The target was a helix-turn-helix transcriptional regulator from Pseudomonadota, and the binder was a nanobody, numbered here sequentially along its chain.

Target sequence: MRTRAPSAATVKLLAALLQQPQAYRYGYELMKTTGLESGTLYPILARLLERNFLQAEWRPAREEGRPPRHAYRLTNTGAAYAAEHAAPKSRARPTKQKTRPA

Starting nanobody: QVQLQESGGGLVQPGGSLRLSCAASGSVDLIDQEGWYRQPPGKQREWVATIARIGSIYYADSVKGRFAISRDNAKNTVYLQMNDLKPEDTAVYYCNAIVGEAESWGQGTQVTVSS

Computed backbone of the complex, before any changes:
Amino acid sequence: MRTRAPSAATVKLLAALLQQPQAYRYGYELMKTTGLESGTLYPILARLLERNFLQAEWRPAREEGRPPRHAYRLTNTGAAYAAEHAAPKSRARPTKQKTRPA
Amino acid sequence: QVQLQESGGGLVQPGGSLRLSCAASGSVDLIDQEGWYRQPPGKQREWVATIARIGSIYYADSVKGRFAISRDNAKNTVYLQMNDLKPEDTAVYYCNAIVGEAESWGQGTQVTVSS
Repeated sequence: MRTRAPSAATVKLLAALLQQPQAYRYGYELMKTTGLESGTLYPILARLLERNFLQAEWRPAREEGRPPRHAYRLTNTGAAYAAEHAAPKSRARPTKQKTRPA
Repeated sequence: QVQLQESGGGLVQPGGSLRLSCAASGSVDLIDQEGWYRQPPGKQREWVATIARIGSIYYADSVKGRFAISRDNAKNTVYLQMNDLKPEDTAVYYCNAIVGEAESWGQGTQVTVSS
């Protein structure tokens, strides 16, 4: 099966997840970070889960008596995919930083 | 701002079944997950079941195998099918929706399991 380049929205989501690749993130938090609305975000989450690039877990609530929260995290495979297609923009412009004490 | 309205409660004999409904309106596209709680007489409200936006489901141990949560996205309605009801299931059942850190609650529907 051929891999397709991810959509711009998918790149935004993968980049947000790469900021803390070991952290579980909630859907609402991901909407805020990426600026994606729910109608775009949740189908992407579902597709990434289906492809085994994400895993989801019911995380215990911080307060007793509250229900667990559904959260998402990159799998090892998903992290590799995200690094390939959505790596953080360490776009130092190609400037020569001659910071030698210069 | 999400509004929730429960329905379907009533009086049922032990071993019977009921189906609760929770209709959501307002900003329903912002909901992360929805669920059911219950408050037995004289006790604190306790969590029963939750369904995530993408369909993942989780149950409290006390109802696992007897209750089933589901959602009809076209109607923005969450259901709780309650089977093999017992007197200890008697409670006011509340629907809940979570948007980020905020929660919305319905007014509750009474379920009474008694001979």

The target site comprised a helical surface bearing Tyr28, Ser38 and Tyr42, strands bearing Trp58, Arg69 and His70, and a loop containing Arg66, Pro67 and Pro68. The structures and binding effects described here, however plausible, were computed and not measured. Each variant was built on the best design so far and compared with it, and its edits were dropped unless stated otherwise.

## Variant 1

With A52S and I98L, the interaction was predicted to weaken. Binder residue 52 (CDR2) still lay against target Trp58 and His70, and residue 98 (CDR3) against target Pro67 and Arg69. These unchanged contacts explained little, although binder Asp32 lost its packing and hydrogen bond with target Tyr28.

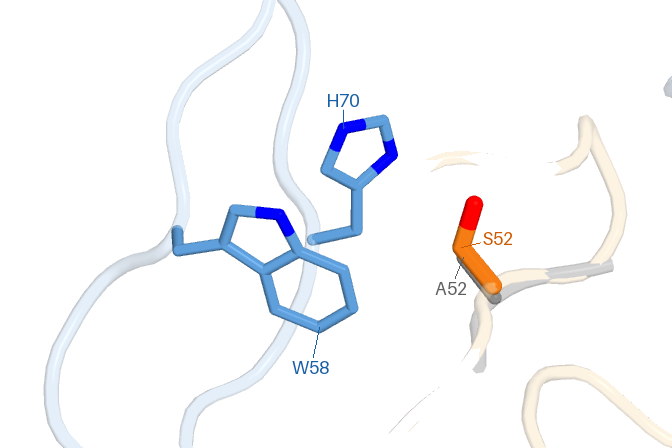
A52S beside target Trp58 and His70, with the old side chain gray, the new one orange and target residues blue. These views use one predicted model apiece and draw its polar contacts as dashes; the text goes by what most predictions agree on, which may be fewer bonds.

## Variant 2

The predicted affinity of the Q33L/T50I variant sank far below that of the best design so far, and no reliable pose emerged. Binder Gln33 (CDR1) had hydrogen-bonded to the target backbone at Pro68 and His70, which a leucine side chain cannot do. T50I, a CDR2 edit beside target Trp58, may also have contributed.

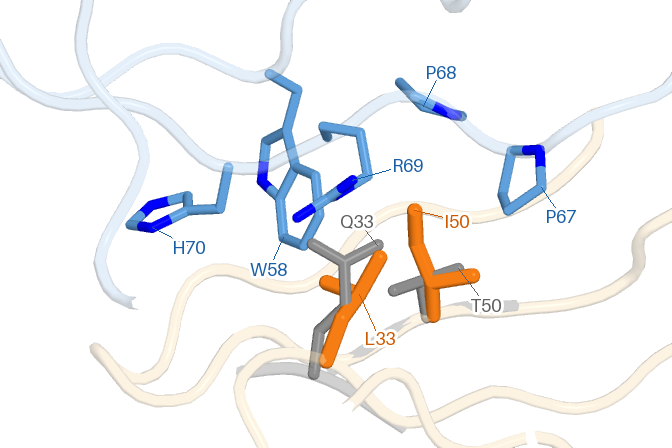
Q33L and T50I, overlaid on the earlier pose, with target Trp58, Pro68 and His70.

## Variant 3

The modelled effect of D29N and E101L was reduced target engagement. The CDR1 backbone hydrogen bond from binder residue 29 to target Ser38 disappeared, as did the salt bridge from binder Asp32 to target Arg69. New CDR3 packing between binder Leu101 and target Tyr26 apparently did not compensate.

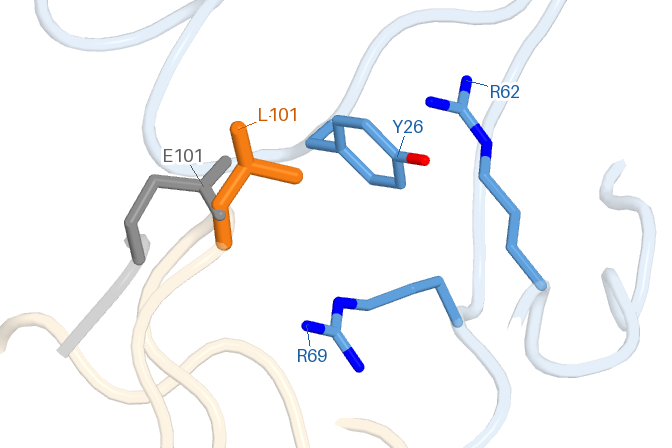
E101L with target Tyr26, Arg62 and Arg69.

## Variant 4

After D29E and D32L, the complex was expected to form far less readily, and its geometry was uncertain. Binder Asp32 (CDR1) had hydrogen-bonded to target Tyr42 and the Tyr28 backbone, and had paired with target Arg69. Leucine probably suited these polar partners poorly, though D29E was not tested separately.

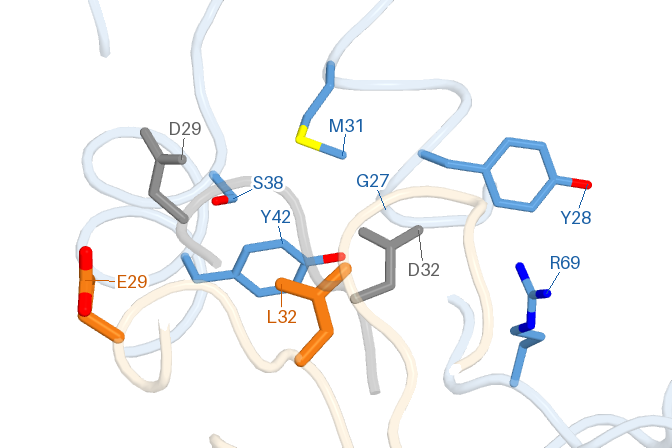
D32L and D29E with target Tyr28, Ser38, Tyr42 and Arg69.

## Variant 5

T50R and Y58I tightened the binder's predicted hold, and both were carried forward. In CDR2, binder Arg50 kept threonine's contact with target Trp58 and also reached Pro67, while binder Ile58 took over tyrosine's packing against target Trp58 and Pro68. Together they may have fitted this ring-rich surface better.

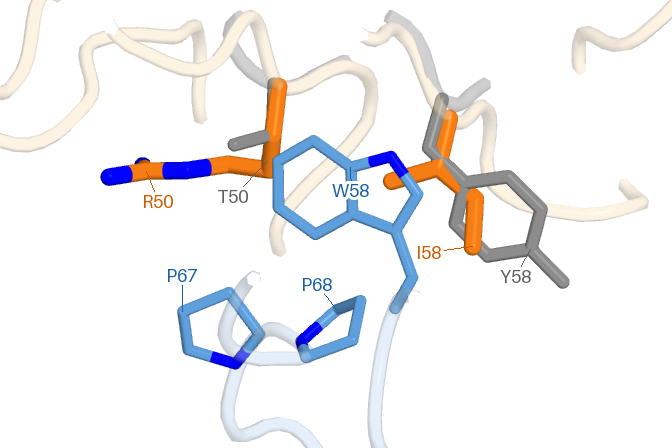
Y58I and T50R with target Trp58, Pro67 and Pro68.

## Variant 6

Q33G and I58M severely undermined the modelled interaction. Binder Met58 touched the same target residues as isoleucine, whereas Gly33 lost glutamine's packing against target Trp58 and made no lasting contact. The missing glutamine side chain was therefore the likelier cause.

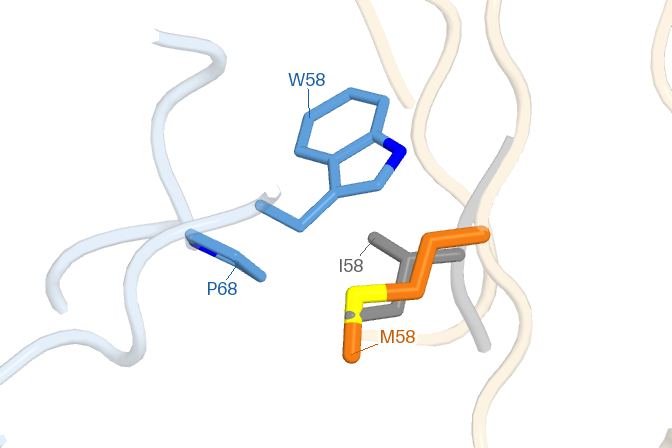
I58M with target Trp58 and Pro68.

## Variant 7

The R53F/I54K/S56V/E101M variant fell far behind in predicted affinity and could not be placed reliably. Binder Arg53 and Ile54 (CDR2) had rested on target Tyr42, Ser56 had hydrogen-bonded to target His70, and Glu101 had touched target Tyr28. Putting a charge at nonpolar position 54 and removing the serine hydroxyl were both plausible costs.

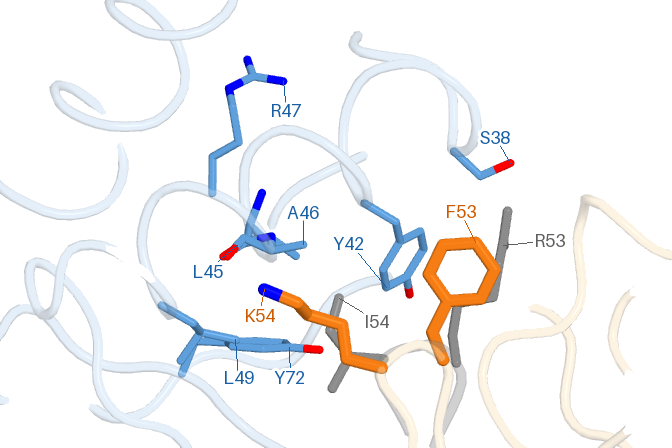
I54K and R53F, overlaid on the earlier pose, with target Tyr42, Leu45, Ala46 and Leu49.

## Variant 8

Under A52R, I58L, G100R and E103L, computed engagement dropped sharply, leaving no dependable pose. Arginine may have been too bulky at binder position 52, against target Trp58 and His70, or at position 100, near target Tyr28. Binder Leu103 (CDR3) also could not reproduce glutamate's salt bridge to target Arg66.

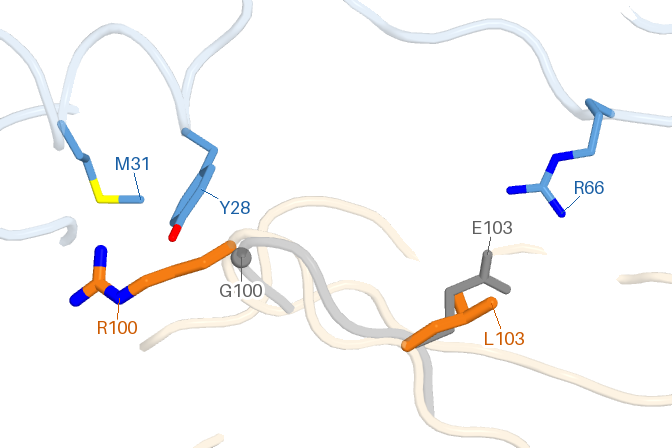
E103L and G100R, overlaid on the earlier pose, with target Tyr28, Met31 and Arg66.

## Variant 9

With D29G and D32E, the complex was expected to form about as readily as before. Binder Gly29 preserved the backbone hydrogen bond to target Ser38. Binder Glu32 exchanged aspartate's bonds to target Tyr42 and Arg69 for packing on Tyr28, suggesting that those particular bonds were replaceable in this pairing.

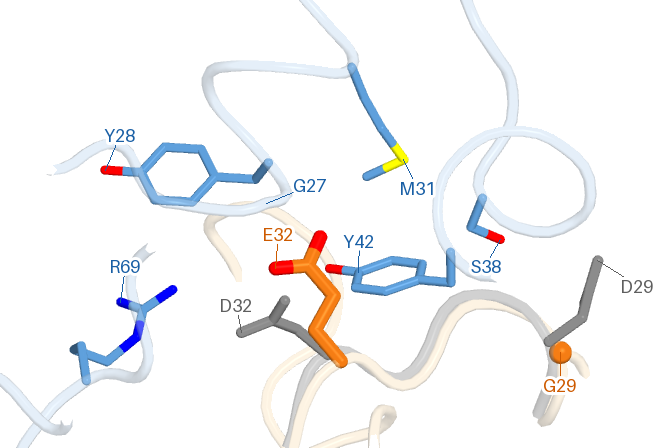
D32E and D29G with target Tyr28, Ser38, Tyr42 and Arg69.

## Variant 10

R50V and V99E gave a tighter predicted hold and were both kept. Binder Val50 retained the packing on target Trp58 and Pro67, so that contact evidently needed no positive charge. In CDR3, binder Glu99 lay against target Tyr28, where valine had lacked a stable contact. Binder Leu30 also settled onto target Tyr28 and Met31.

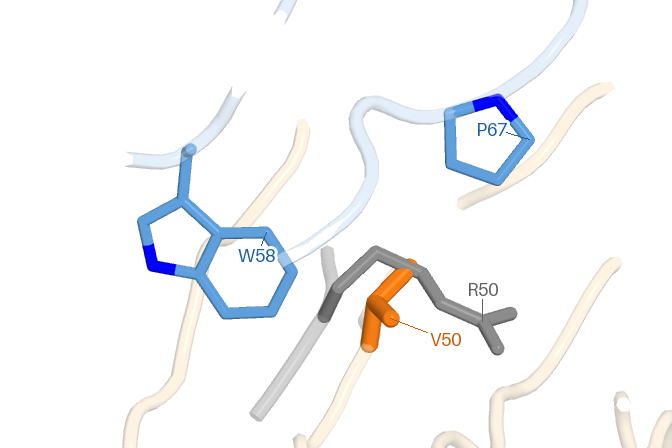
R50V with target Trp58 and Pro67.

## Variant 11

D29Q and L30R weakened the modelled interaction. Binder Gln29 removed a negative charge near target Glu37 but kept only a backbone hydrogen bond to Ser38. Binder Arg30 (CDR1) retained target Tyr28 while losing Met31 and Lys32, a patch that probably suited a hydrophobic side chain better.

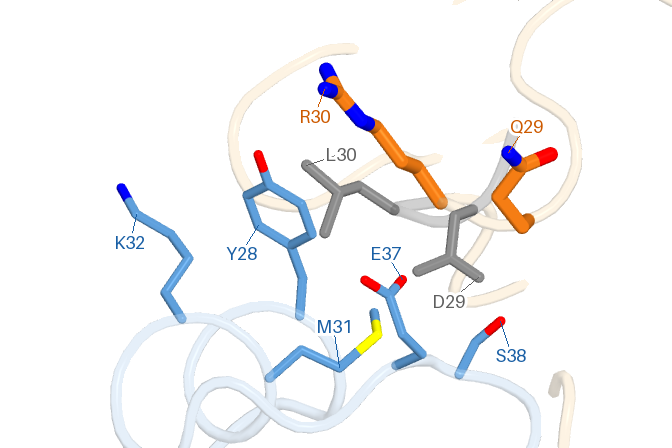
D29Q and L30R with target Tyr28, Met31, Lys32, Glu37 and Ser38.

## Variant 12

Predicted affinity for the Q33I/G100Y variant lay far below that of the best design so far. Binder Ile33 still touched target Arg69 but lost Trp58 and the hydrogen bonds to the Pro68 and His70 backbone. Binder Tyr100 reached target Tyr28 and Lys32 but gave up glycine's backbone bond to Arg69. Packing seemed a poor substitute for these bonds.

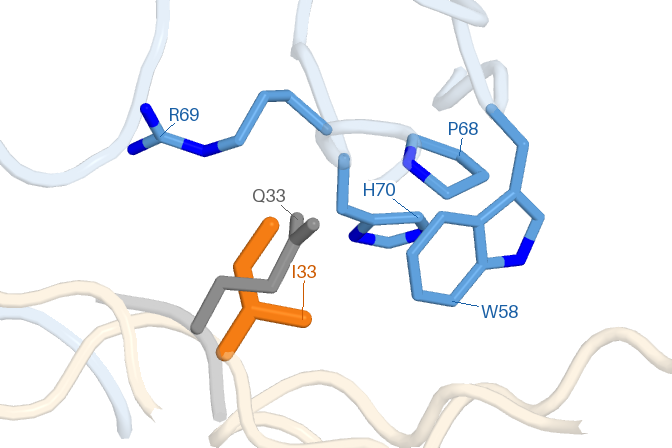
Q33I with target Trp58, Pro68, Arg69 and His70.

## Variant 13

The computed effect of I31N and D32L was greatly reduced engagement. Binder Ile31 (CDR1) had only grazed the target, but Asp32 had bonded to the target Tyr28 backbone and Arg69. Neither replacement maintained a contact, and binder Leu30 left target Tyr28 and Met31. As in variant 4, leucine appeared unsuited to position 32.

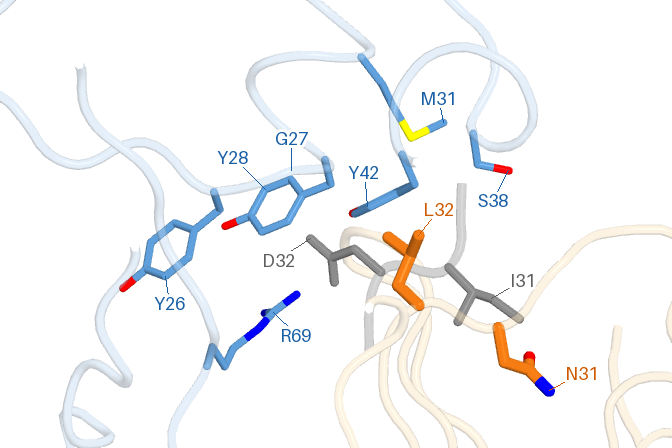
D32L and I31N with target Tyr28, Met31, Tyr42 and Arg69.

## Variant 14

With D29G, I57T, I98L and E103D, the complex was expected to form more readily, and all four were retained. Binder Gly29 hydrogen-bonded to target Ser38 backbone to backbone and removed a likely repulsion with Glu37. Binder Thr57 (CDR2) remained peripheral, Leu98 stayed on target Arg69, and Asp103 preserved the salt bridge to target Arg66. No single edit could be credited, particularly as D29G and I98L had appeared earlier without a gain.

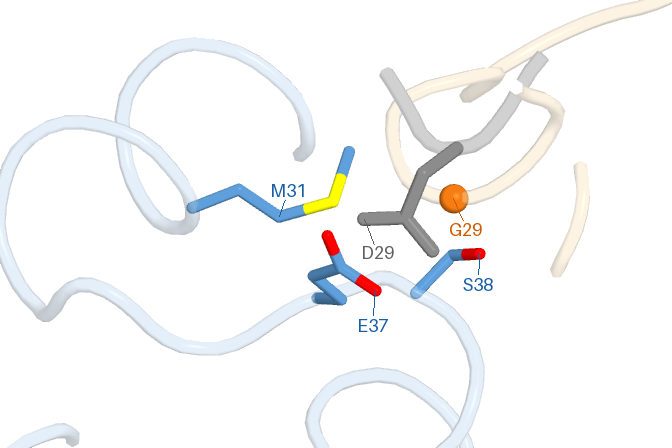
D29G with target Met31, Glu37 and Ser38.

## Variant 15

G29W, I31L, A52T and D103S greatly loosened the predicted hold. Binder Trp29 kept just the backbone-to-backbone bond with target Ser38, while residues 31 and 52 kept their partners. Binder Ser103 lost the salt bridge to target Arg66, which may have compounded the added bulk at positions 29 and 52.

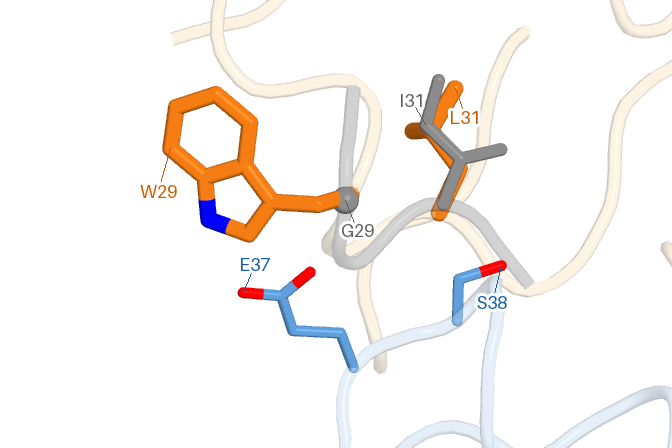
G29W and I31L with target Glu37 and Ser38.

## Variant 16

With I31W and I54H, the modelled interaction became much weaker. Binder Ile54 had nestled among target Tyr42, Leu45, Ala46, Leu49 and Tyr72, whereas histidine met only Leu49 and His70. This hydrophobic patch probably preferred an aliphatic side chain. Binder Trp31 found no consistent partner, and neighbouring CDR1 hydrogen bonds were lost.

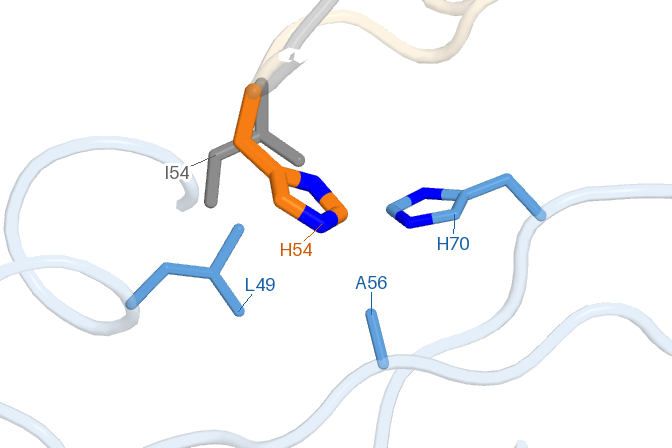
I54H with target Leu49, Ala56 and His70, the old binder overlaid on the new pose.

## Variant 17

The L30F/T57D variant stayed about level with the best design so far in predicted affinity. Binder Phe30 extended leucine's packing from target Tyr28 and Met31 to Lys32 and Glu37, while Asp57 remained at the margin of target Trp58. The broader contact brought no evident net benefit.

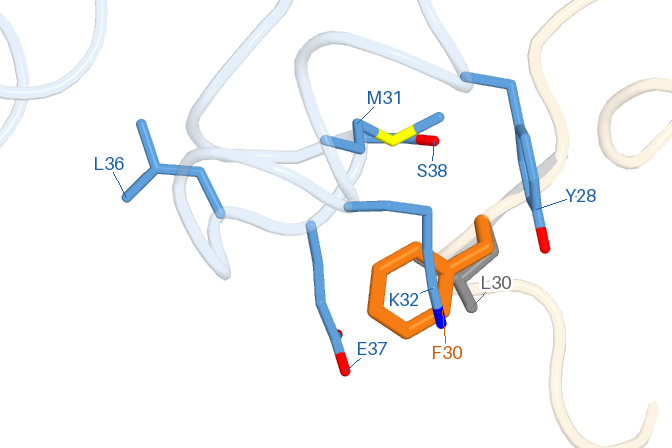
L30F with target Tyr28, Met31, Lys32 and Glu37.

## Final design

Variant 14 was the best overall, carrying D29G, T50V, I57T, Y58I, I98L, V99E and E103D relative to the start. It was predicted to bind far better than the starting nanobody, with a confidently modelled interface.

Final sequence: QVQLQESGGGLVQPGGSLRLSCAASGSVGLIDQEGWYRQPPGKQREWVAVIARIGSTIYADSVKGRFAISRDNAKNTVYLQMNDLKPEDTAVYYCNALEGEADSWGQGTQVTVSS

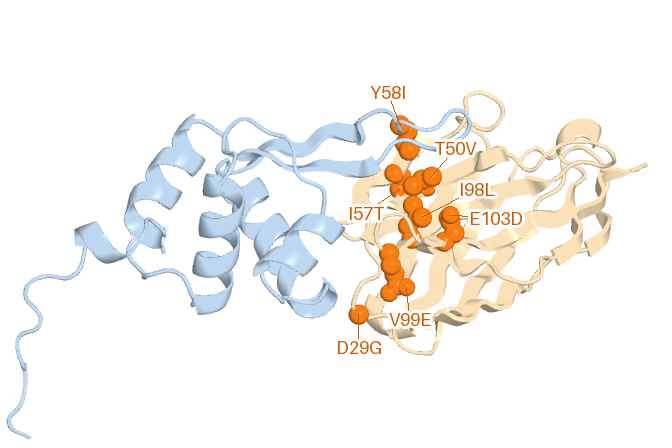
The final complex, with the target pale blue, the binder pale orange and side chains that differ from the start as orange spheres.

Because edits always came in groups, preferences at individual positions remained inferences. The predictions favored compact nonpolar binder residues over target Trp58 and its neighbours: Val50, Ala52 and Ile58, beside the hydrogen-bonding Ser56 and framework Tyr37 and Trp47. They also favored Ile54 in the patch around target Leu45 and Leu49, and leucine or phenylalanine at binder position 30, against target Tyr28 and Met31.

For the polar contacts, they favored binder Gln33 against the target Pro68 backbone, an acidic residue at 32 near target Tyr28 and Arg69, and another at 103 facing target Arg66. Glycine suited binder positions 29 and 100, whose backbones bonded to target Ser38 and Arg69. The changes to avoid, on these predictions, were replacing binder Gln33 or Ile31, removing the charge at 32 or 103, enlarging 29, 52 or 100, and placing charged or polar side chains at 30 or 54.